# A minibinder against a Paenibacillus SPASM domain-containing protein

The target was a SPASM domain-containing protein from Paenibacillus, possibly one domain of the full protein.

Target sequence: MVVHFESLLQAKKYGEARQISNILKYLKMIHSSSKRDYFCGAVSHMLAVDVHGNLYPCQRFVNEKDYSLGNVMEGMDVRKESSLLSEMRLEKRTVCGECWAKNLCGGGCPQENMVLSGSINEPVDRYCNFTRSAIMDCMKLYLRLTKEDKKNLFSAKRQREQLLEDVSFDN

Starting binder sequence: QTHLVIRLRGRGKSIRKVIDKSQPVFRRFVEAMRSGDTPELKSLVAKLHRALNDDDDDDDDIQVFLVR

Computed backbone of the complex, before any changes:
């Protein structure tokens, strides 16, 4: 993916390059020196609601009964919301404290961790090895970005365009 | 399986308060999801989005979308 992303930059196809969202995300975080306390906005900024009104941290957790946050008809389970949000912090991951990539990686998706290892806080080695390699490739790519590339990838106008990316309210 | 996703953009709103204030609309949503009433679902998505984003002084935005 990094090789393809770089070829698009060399061809000045910035719109197409921006569609490779995982690479763009790492480049943006490297550019802004961002750090993460969470992998994603599950619980705090995102919920999913099933056909019975049950609430979940995100769509990946739908039908995971142990992670239900209540029901829309009865309200959020405030204690479980608080507890789960605390448990999803990067600092709670079992192996990430000494990982050089932790603040760019964010500790992996809690739902994927849970499915693969049995714990939201335990990413598996295959994920960690792949993700470190991907982040390293993005760091090396960042060092090769031209001023033109940085302008076209990281401008405030591009942030607005990203927010307007098609989030369908129909079908 | 059909489900609804609610996502907050920004940092000013509490998703818990959003859920609590919108209970009647969510009841209709659940019923429409169970019955497969697509026109009602589209209408309710628009209504819920408007109701959740009616605070003009807040820079936050709330996205609501149906996943099938």
């Amino acid at each position: 993916m990094v090789v393809h992303f770089e070829s698009l930059l060399q061809a000045k196809k910035y719109g197409e390059a921006r569609q490779i969202s995982n690479i763009l995300k790492y480049l943006k975080m490297i550019h802004s020196s961002s750090k993460r306390d969470y992998f994603c906005g599950a619980v705090s900024h995102m919920l999913a609601v099933d056909v019975h009104g049950n609430l979940y941290p995100c769509q990946r957790f739908v039908n995971e009964k142990d992670y239900s946050l209540g029901n829309v008809m009865e309200g959020m389970d405030v204690r479980k919301e608080s507890s789960l949000l605390s448990e999803m912090r990067l600092e709670k991951r079992t192996v990430c404290g000494e990982c050089w990539a932790k603040n760019l990686c964010g500790g992996g998706c809690p739902q994927e961790n849970m499915v693969l290892s049995g714990s939201i806080n335990e990413p598996v080695d295959r994920y960690c090895n792949f993700t470190r390699s991907a982040i390293m490739d993005c760091m090396k790519l960042y060092l090769r970005l031209t001023k033109e590339d940085k302008k076209n990838l990281f401008s405030a106008k591009r942030q607005r365009e990203q927010l307007l990316e098609d989030v369908s309210f129909d079908n | 399986q059909t489900h609804l996703v609610i996502r907050l953009r920004g940092r000013g709103k509490s998703i818990r308060k959003v859920i609590d204030k919108s209970q009647p609309v969510f009841r209709r949503f659940v019923e429409a999801m169970r019955s497969g009433d697509t026109p009602e679902l589209k209408s309710l998505v628009a209504k819920l989005h408007r109701a959740l984003n009616d605070d003009d002084d807040d820079d936050d935005d709330i996205q609501v979308f149906l996943v099938r």

Every structure and every effect on binding described here was computed by a predictive model, and none was measured.

## The binder's first strand and first helix

The R7E substitution was predicted to hurt binding severely. R7, on the binder's first strand, had rested against target M46, between two binder residues that made backbone hydrogen bonds to the target. With glutamate there, the model could no longer place the binder reliably. The shorter, oppositely charged side chain may have disturbed this strand pairing, and the starting sequence remained the working design.

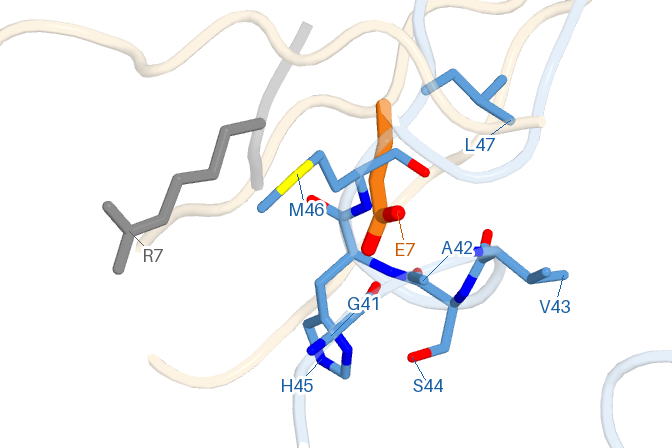
R7E, laid onto the earlier pose near target H45, M46 and L47, with the old side chain gray, the new one orange and the target's residues blue. Here and below, any dashes link polar atoms that lie close in one sampled model; the discussion ignores those that don't recur across predictions.

Together, I15N and Q23L were expected to weaken binding, and were not kept. In the first helix, I15 had lain against target M46 and L47, while Q23 had hydrogen bonded to the backbone of target M73. Asparagine reached the backbone of target V43 and touched L47 and M76, but left M46. Leucine met target V72 but could not replace the hydrogen bond. Either the polar group in a greasy patch or the missing bond could have been responsible.

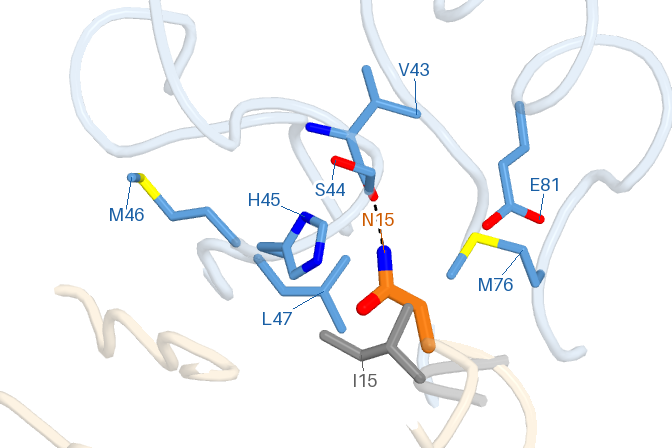
I15N beside target V43, M46, L47 and M76.

The next variant carried D20S, and the predicted outcome was no real change. D20, also in the first helix, had only grazed target G75 and M76, and serine made no lasting contact. Binder I15 lost touch with target M46 at no evident cost. Position 20 appeared peripheral, and the working design kept its aspartate.

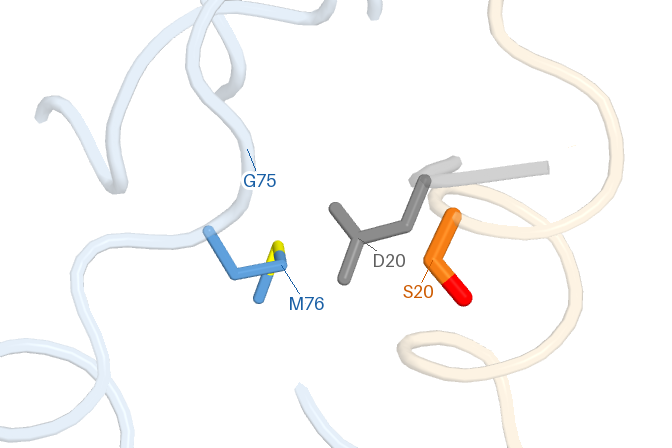
D20S near target G75 and M76.

## The second helix and the region around the first loop

With L41M and D61T, modelled affinity rose above that of the working design, and both were carried forward. Neither position 41 in the binder's second helix nor position 61 in its second strand held a steady target contact before or after. Elsewhere, binder I19 lost its contact with target L55. The contacts did not explain the gain, and neither substitution could be credited alone.

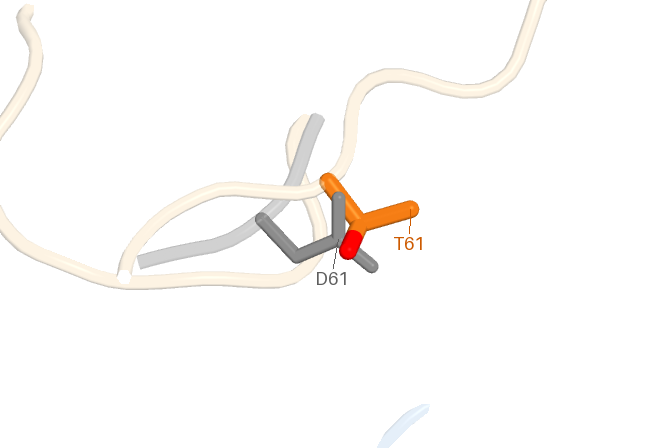
D61T, with no target residue close enough to be drawn.

Combining G10P and R11F gave a large predicted loss of affinity, and the variant was dropped. Both residues sat in the loop after the binder's first strand and had brushed target H45. Proline still did so, whereas phenylalanine found no stable partner. Such small contact changes hardly accounted for the result. Proline restricts a backbone that glycine leaves flexible, so loop strain was one possibility, and an exposed aromatic ring was another.

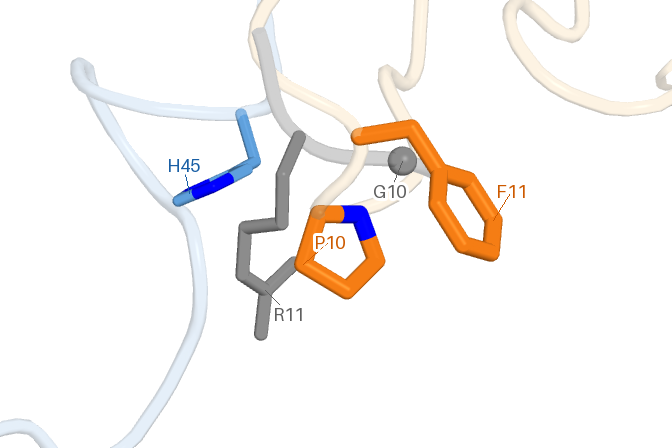
G10P and R11F near target H45, with the old binder laid onto the new pose.

The R9W substitution hurt binding in the model and was not retained. R9, at the end of the binder's first strand, had lain along target E165 and hydrogen bonded to its backbone. Tryptophan leaned on target L163 instead. The new nonpolar contact apparently did not make up for losing a flexible, positively charged side chain beside an acidic stretch of the target.

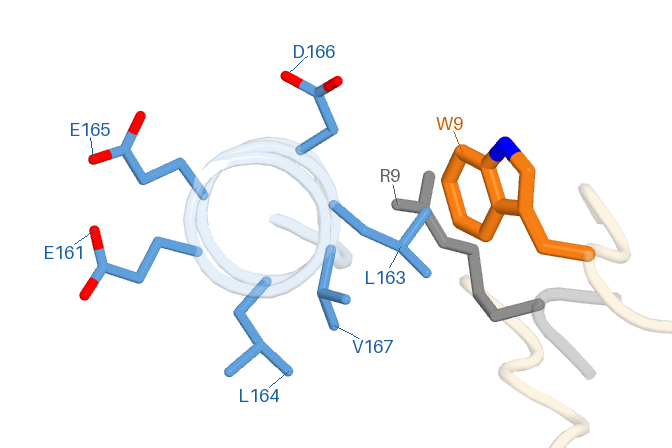
R9W beside target L163, L164 and E165.

A46R was predicted to strengthen binding, and it joined the working design. Alanine in the binder's second helix had made no steady target contact, and the longer arginine just reached target L164. More changed at a distance: binder T2 met target V51, I15 formed a backbone hydrogen bond with target S44, and R16 settled against target E81. The benefit may therefore have come from better seating of the whole binder.

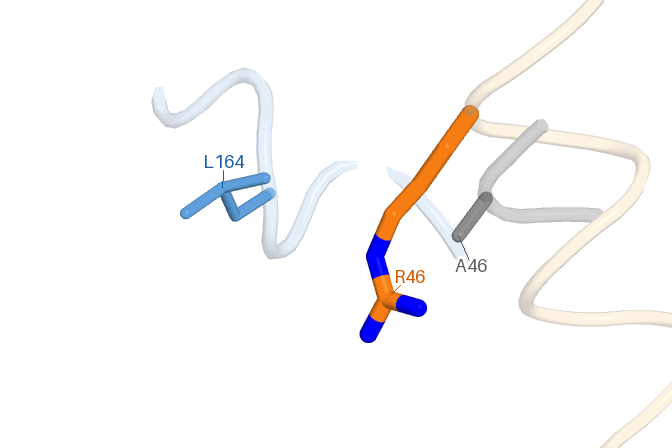
A46R near target L164, with the old binder laid onto the new pose.

R9L and I15Q were then introduced together, and the computed outcome was a steep decline. R9 had made only a glancing contact with target Q159 in this pose, and leucine skimmed target R160, L163, L164 and V167. I15 had fitted against the target from S44 to L47. Glutamine bonded to the backbone of target V43 and M46, but gave up the S44 backbone bond and the packing against H45 and M46. Neither substitution was kept. As with asparagine, new hydrogen bonds at position 15 came in a poorer variant, although both variants carried a second change.

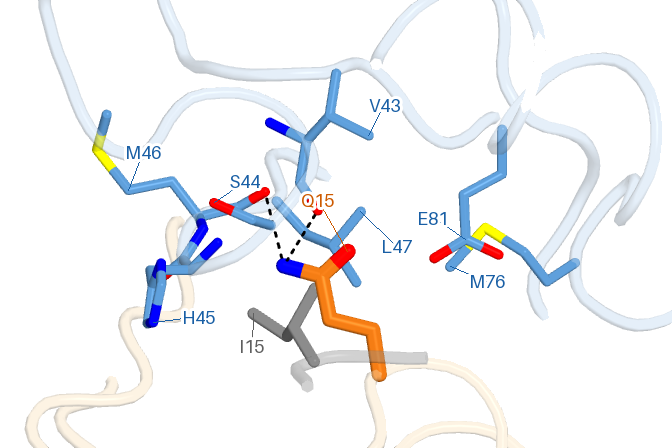
I15Q beside target V43, S44, H45, M46 and L47.

## The chain ends and the helical faces

Predicted affinity sank far below that of the working design with M33W and R68K, which were discarded. M33, in the first helix, had sat against target D50 and V51, and tryptophan extended this to V49. At the binder's C-terminus, a light touch on target D170 and N171 became a light touch on S168. Binder L4 and L66 gained contacts, while T2 lost target V51. The bulky ring may have crowded that corner, but its effect was not isolated.

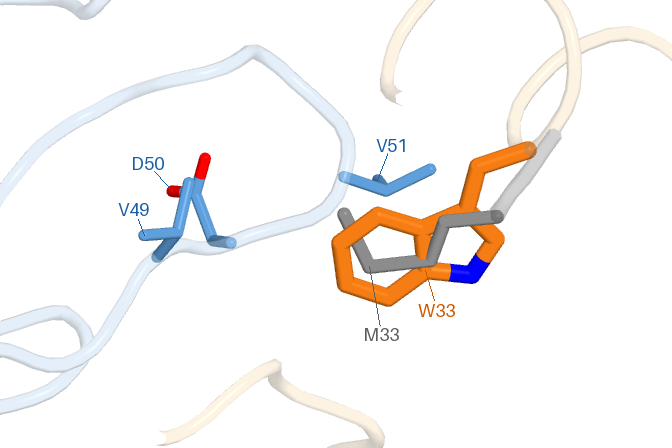
M33W against target V49, D50 and V51.

Q1L with L66M also brought a large loss in predicted affinity and was set aside. The binder's N-terminal glutamine had hydrogen bonded to target N63, which leucine could only brush. In the second strand, L66 had contacted target F169 and made a backbone bond to D170. Methionine touched target V167 and F169 without that bond. Binder T2 also left target V51, and I15 left target S44, suggesting that the interface had loosened in several places.

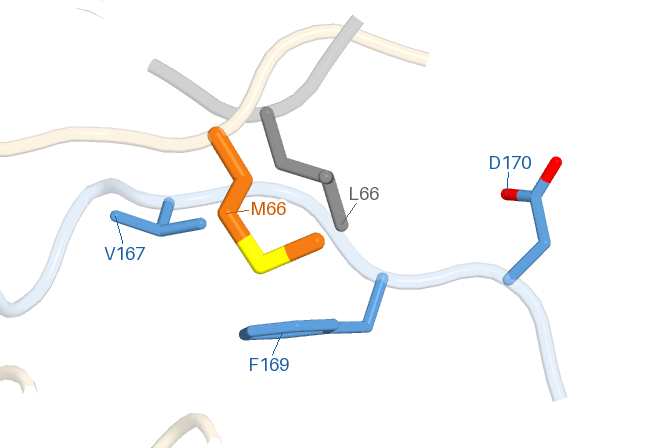
L66M beside target V167, F169 and D170.

Pairing Q1M with M41L was predicted to hurt binding badly, so the working design stood. The substitutions removed the side chain that bonded to target N63 and reverted binder M41, which by then lay against target F169. No trustworthy pose emerged. Both variants lacking Q1 had thus fared very poorly, hinting that its amide mattered, though the loss of methionine could also have contributed here.

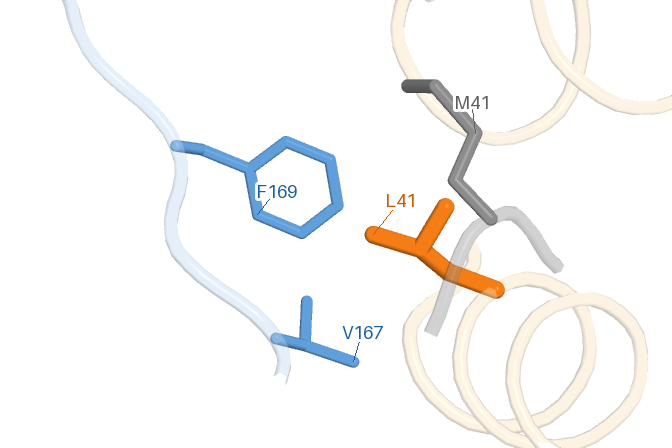
M41L, laid onto the earlier pose near target V167 and F169.

H49L was expected to weaken binding and was not adopted. Histidine in the binder's second helix had rested on target L163, whereas leucine only grazed V167. Binder V5, I15 and M33 also lost contacts with target Q59, M46 and D50, respectively. Although its partner was nonpolar, the flat histidine ring seemed to fit better than a branched aliphatic group.

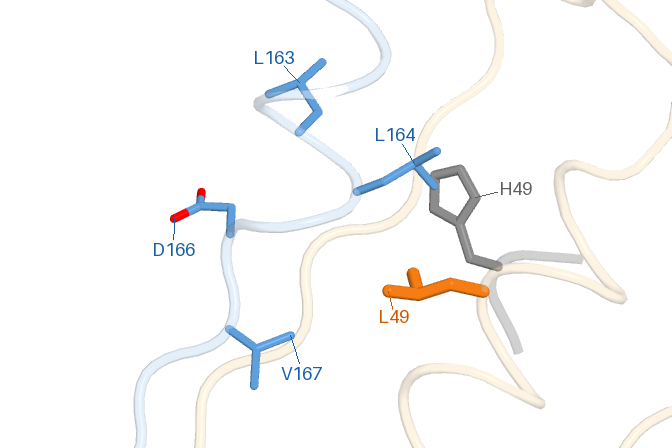
H49L near target L163, L164 and V167.

## The second strand and the two helices

Another variant combined R27I and F65R, and the predicted outcome was an improvement that made it the working design. In the first helix, R27 had contacted target M73, and isoleucine covered both V72 and M73, a natural match for two nonpolar side chains. In the second strand, F65 had lain against target S168, and arginine instead hydrogen bonded to Q59. Binder V30 also gained target V72, and T38 gained target F169. Each substitution was chemically plausible, but their shares of the gain were unknown.

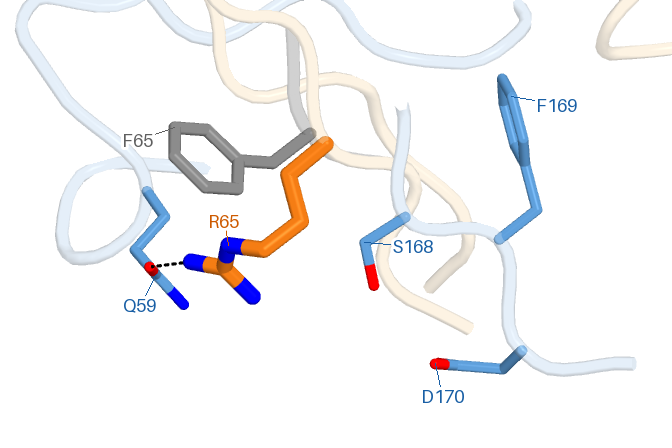
F65R with target Q59, S168, F169 and D170.

With V64L, modelled affinity stayed about level. Valine in the binder's second strand had made faint contacts with target D166, V167 and S168, and leucine formed a backbone hydrogen bond with S168. Binder R7 and V30 gained contacts while I19 and M33 lost some, so the changes may have offset one another. Valine was retained.

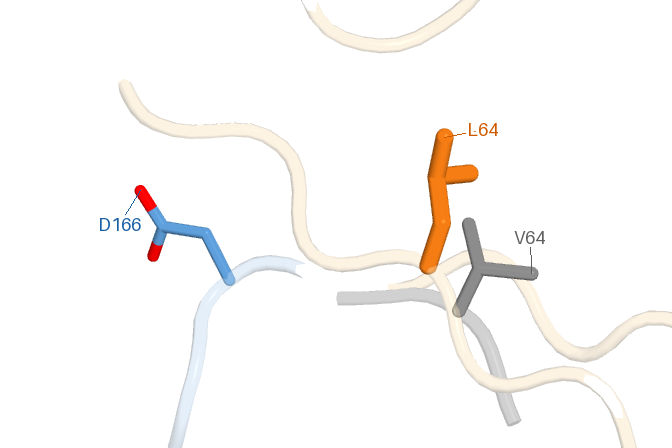
V64L near target D166.

K42R together with V64L likewise gave predicted parity, and neither was carried forward. Lysine and arginine at binder position 42 both lay against target F169, as long basic side chains often do with aromatic rings. L64 now made backbone bonds to target D166 and S168, while binder I15 lost its bond to target S44, among other shifts. Since V64L alone had been neutral, K42R appeared to be tolerated as well.

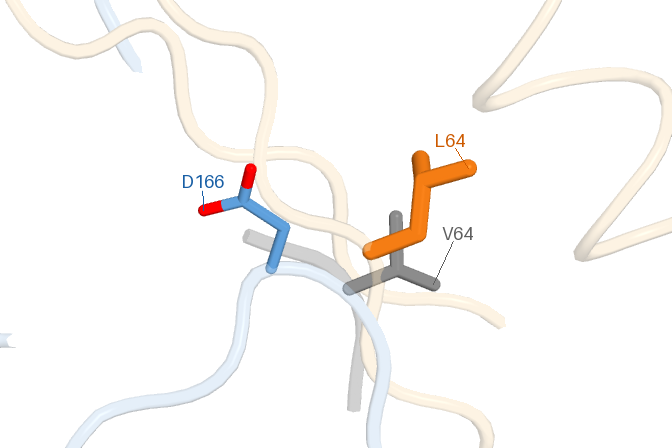
V64L, in the variant also carrying K42R, near target D166.

The combination of R16T and R46I was predicted to hurt binding severely and was rejected. Binder R16 had stretched across target M76, V78 and E81, forming a salt bridge with E81, and binder R46 had rested on target L164. The model found no dependable placement for the variant. Both replacements were short, branched and uncharged, so lost reach or charge was a likely cause, at either site or both.

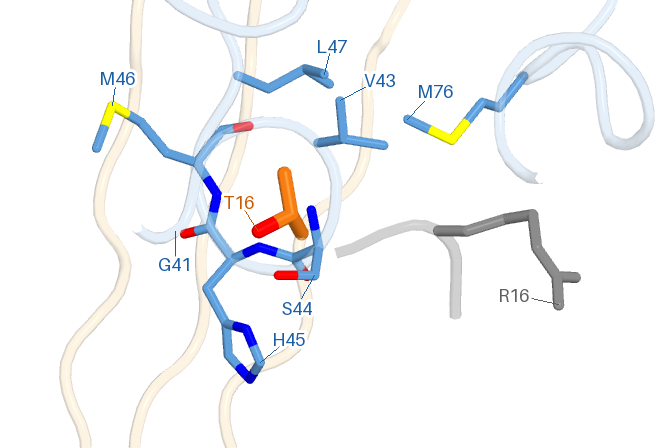
R16T, laid onto the earlier pose near target M46, L47 and M76.

## What the target wants from a binder

The best design carried R27I, L41M, A46R, D61T and F65R. It had a confidently modelled interface and was predicted to bind far better than the starting sequence.

Final binder sequence: QTHLVIRLRGRGKSIRKVIDKSQPVFIRFVEAMRSGDTPEMKSLVRKLHRALNDDDDDDDTIQVRLVR

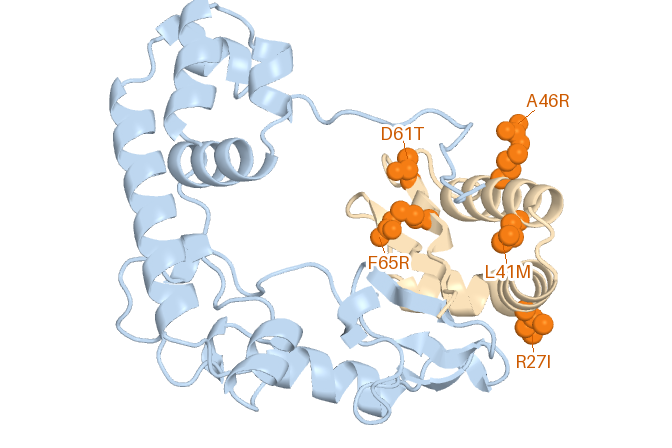
The final complex, with the target pale blue, the binder pale orange and the side chains that differ from the start as orange spheres.

The predictions favored a binder whose L4, I6 and L8 paired through their backbones with target V49, L47 and H45, with R7 preserved and Q1 able to bond to target N63. Along the first helix they favored nonpolar side chains: I15 and I19 at target L47, and F26, I27 and V30 around target V72. These were flanked by R16, bridging to target E81, and Q23, bonding to the backbone of target V72 and M73.

The target's C-terminal stretch offered a second surface. Binder T38, M41, K42 and L66 gathered around target F169, the long R46 reached target L164, and the H49 ring met target L163. Binder R65 bonded to target Q59, while binder D57 and D59 formed salt bridges with target R160 and R158, although those two aspartates were never varied.

Modest substitutions at binder positions 20, 42 and 64 made little predicted difference. The clearest things to avoid were glutamate at 7, tryptophan at 9 and leucine at 49. Paired substitutions argued less directly against polar residues at 15, nonpolar ones at 1 or 23, bulk at 33, proline and phenylalanine in the first loop, and short side chains at 16 and 46. Extra contacts alone did not reliably improve predicted binding.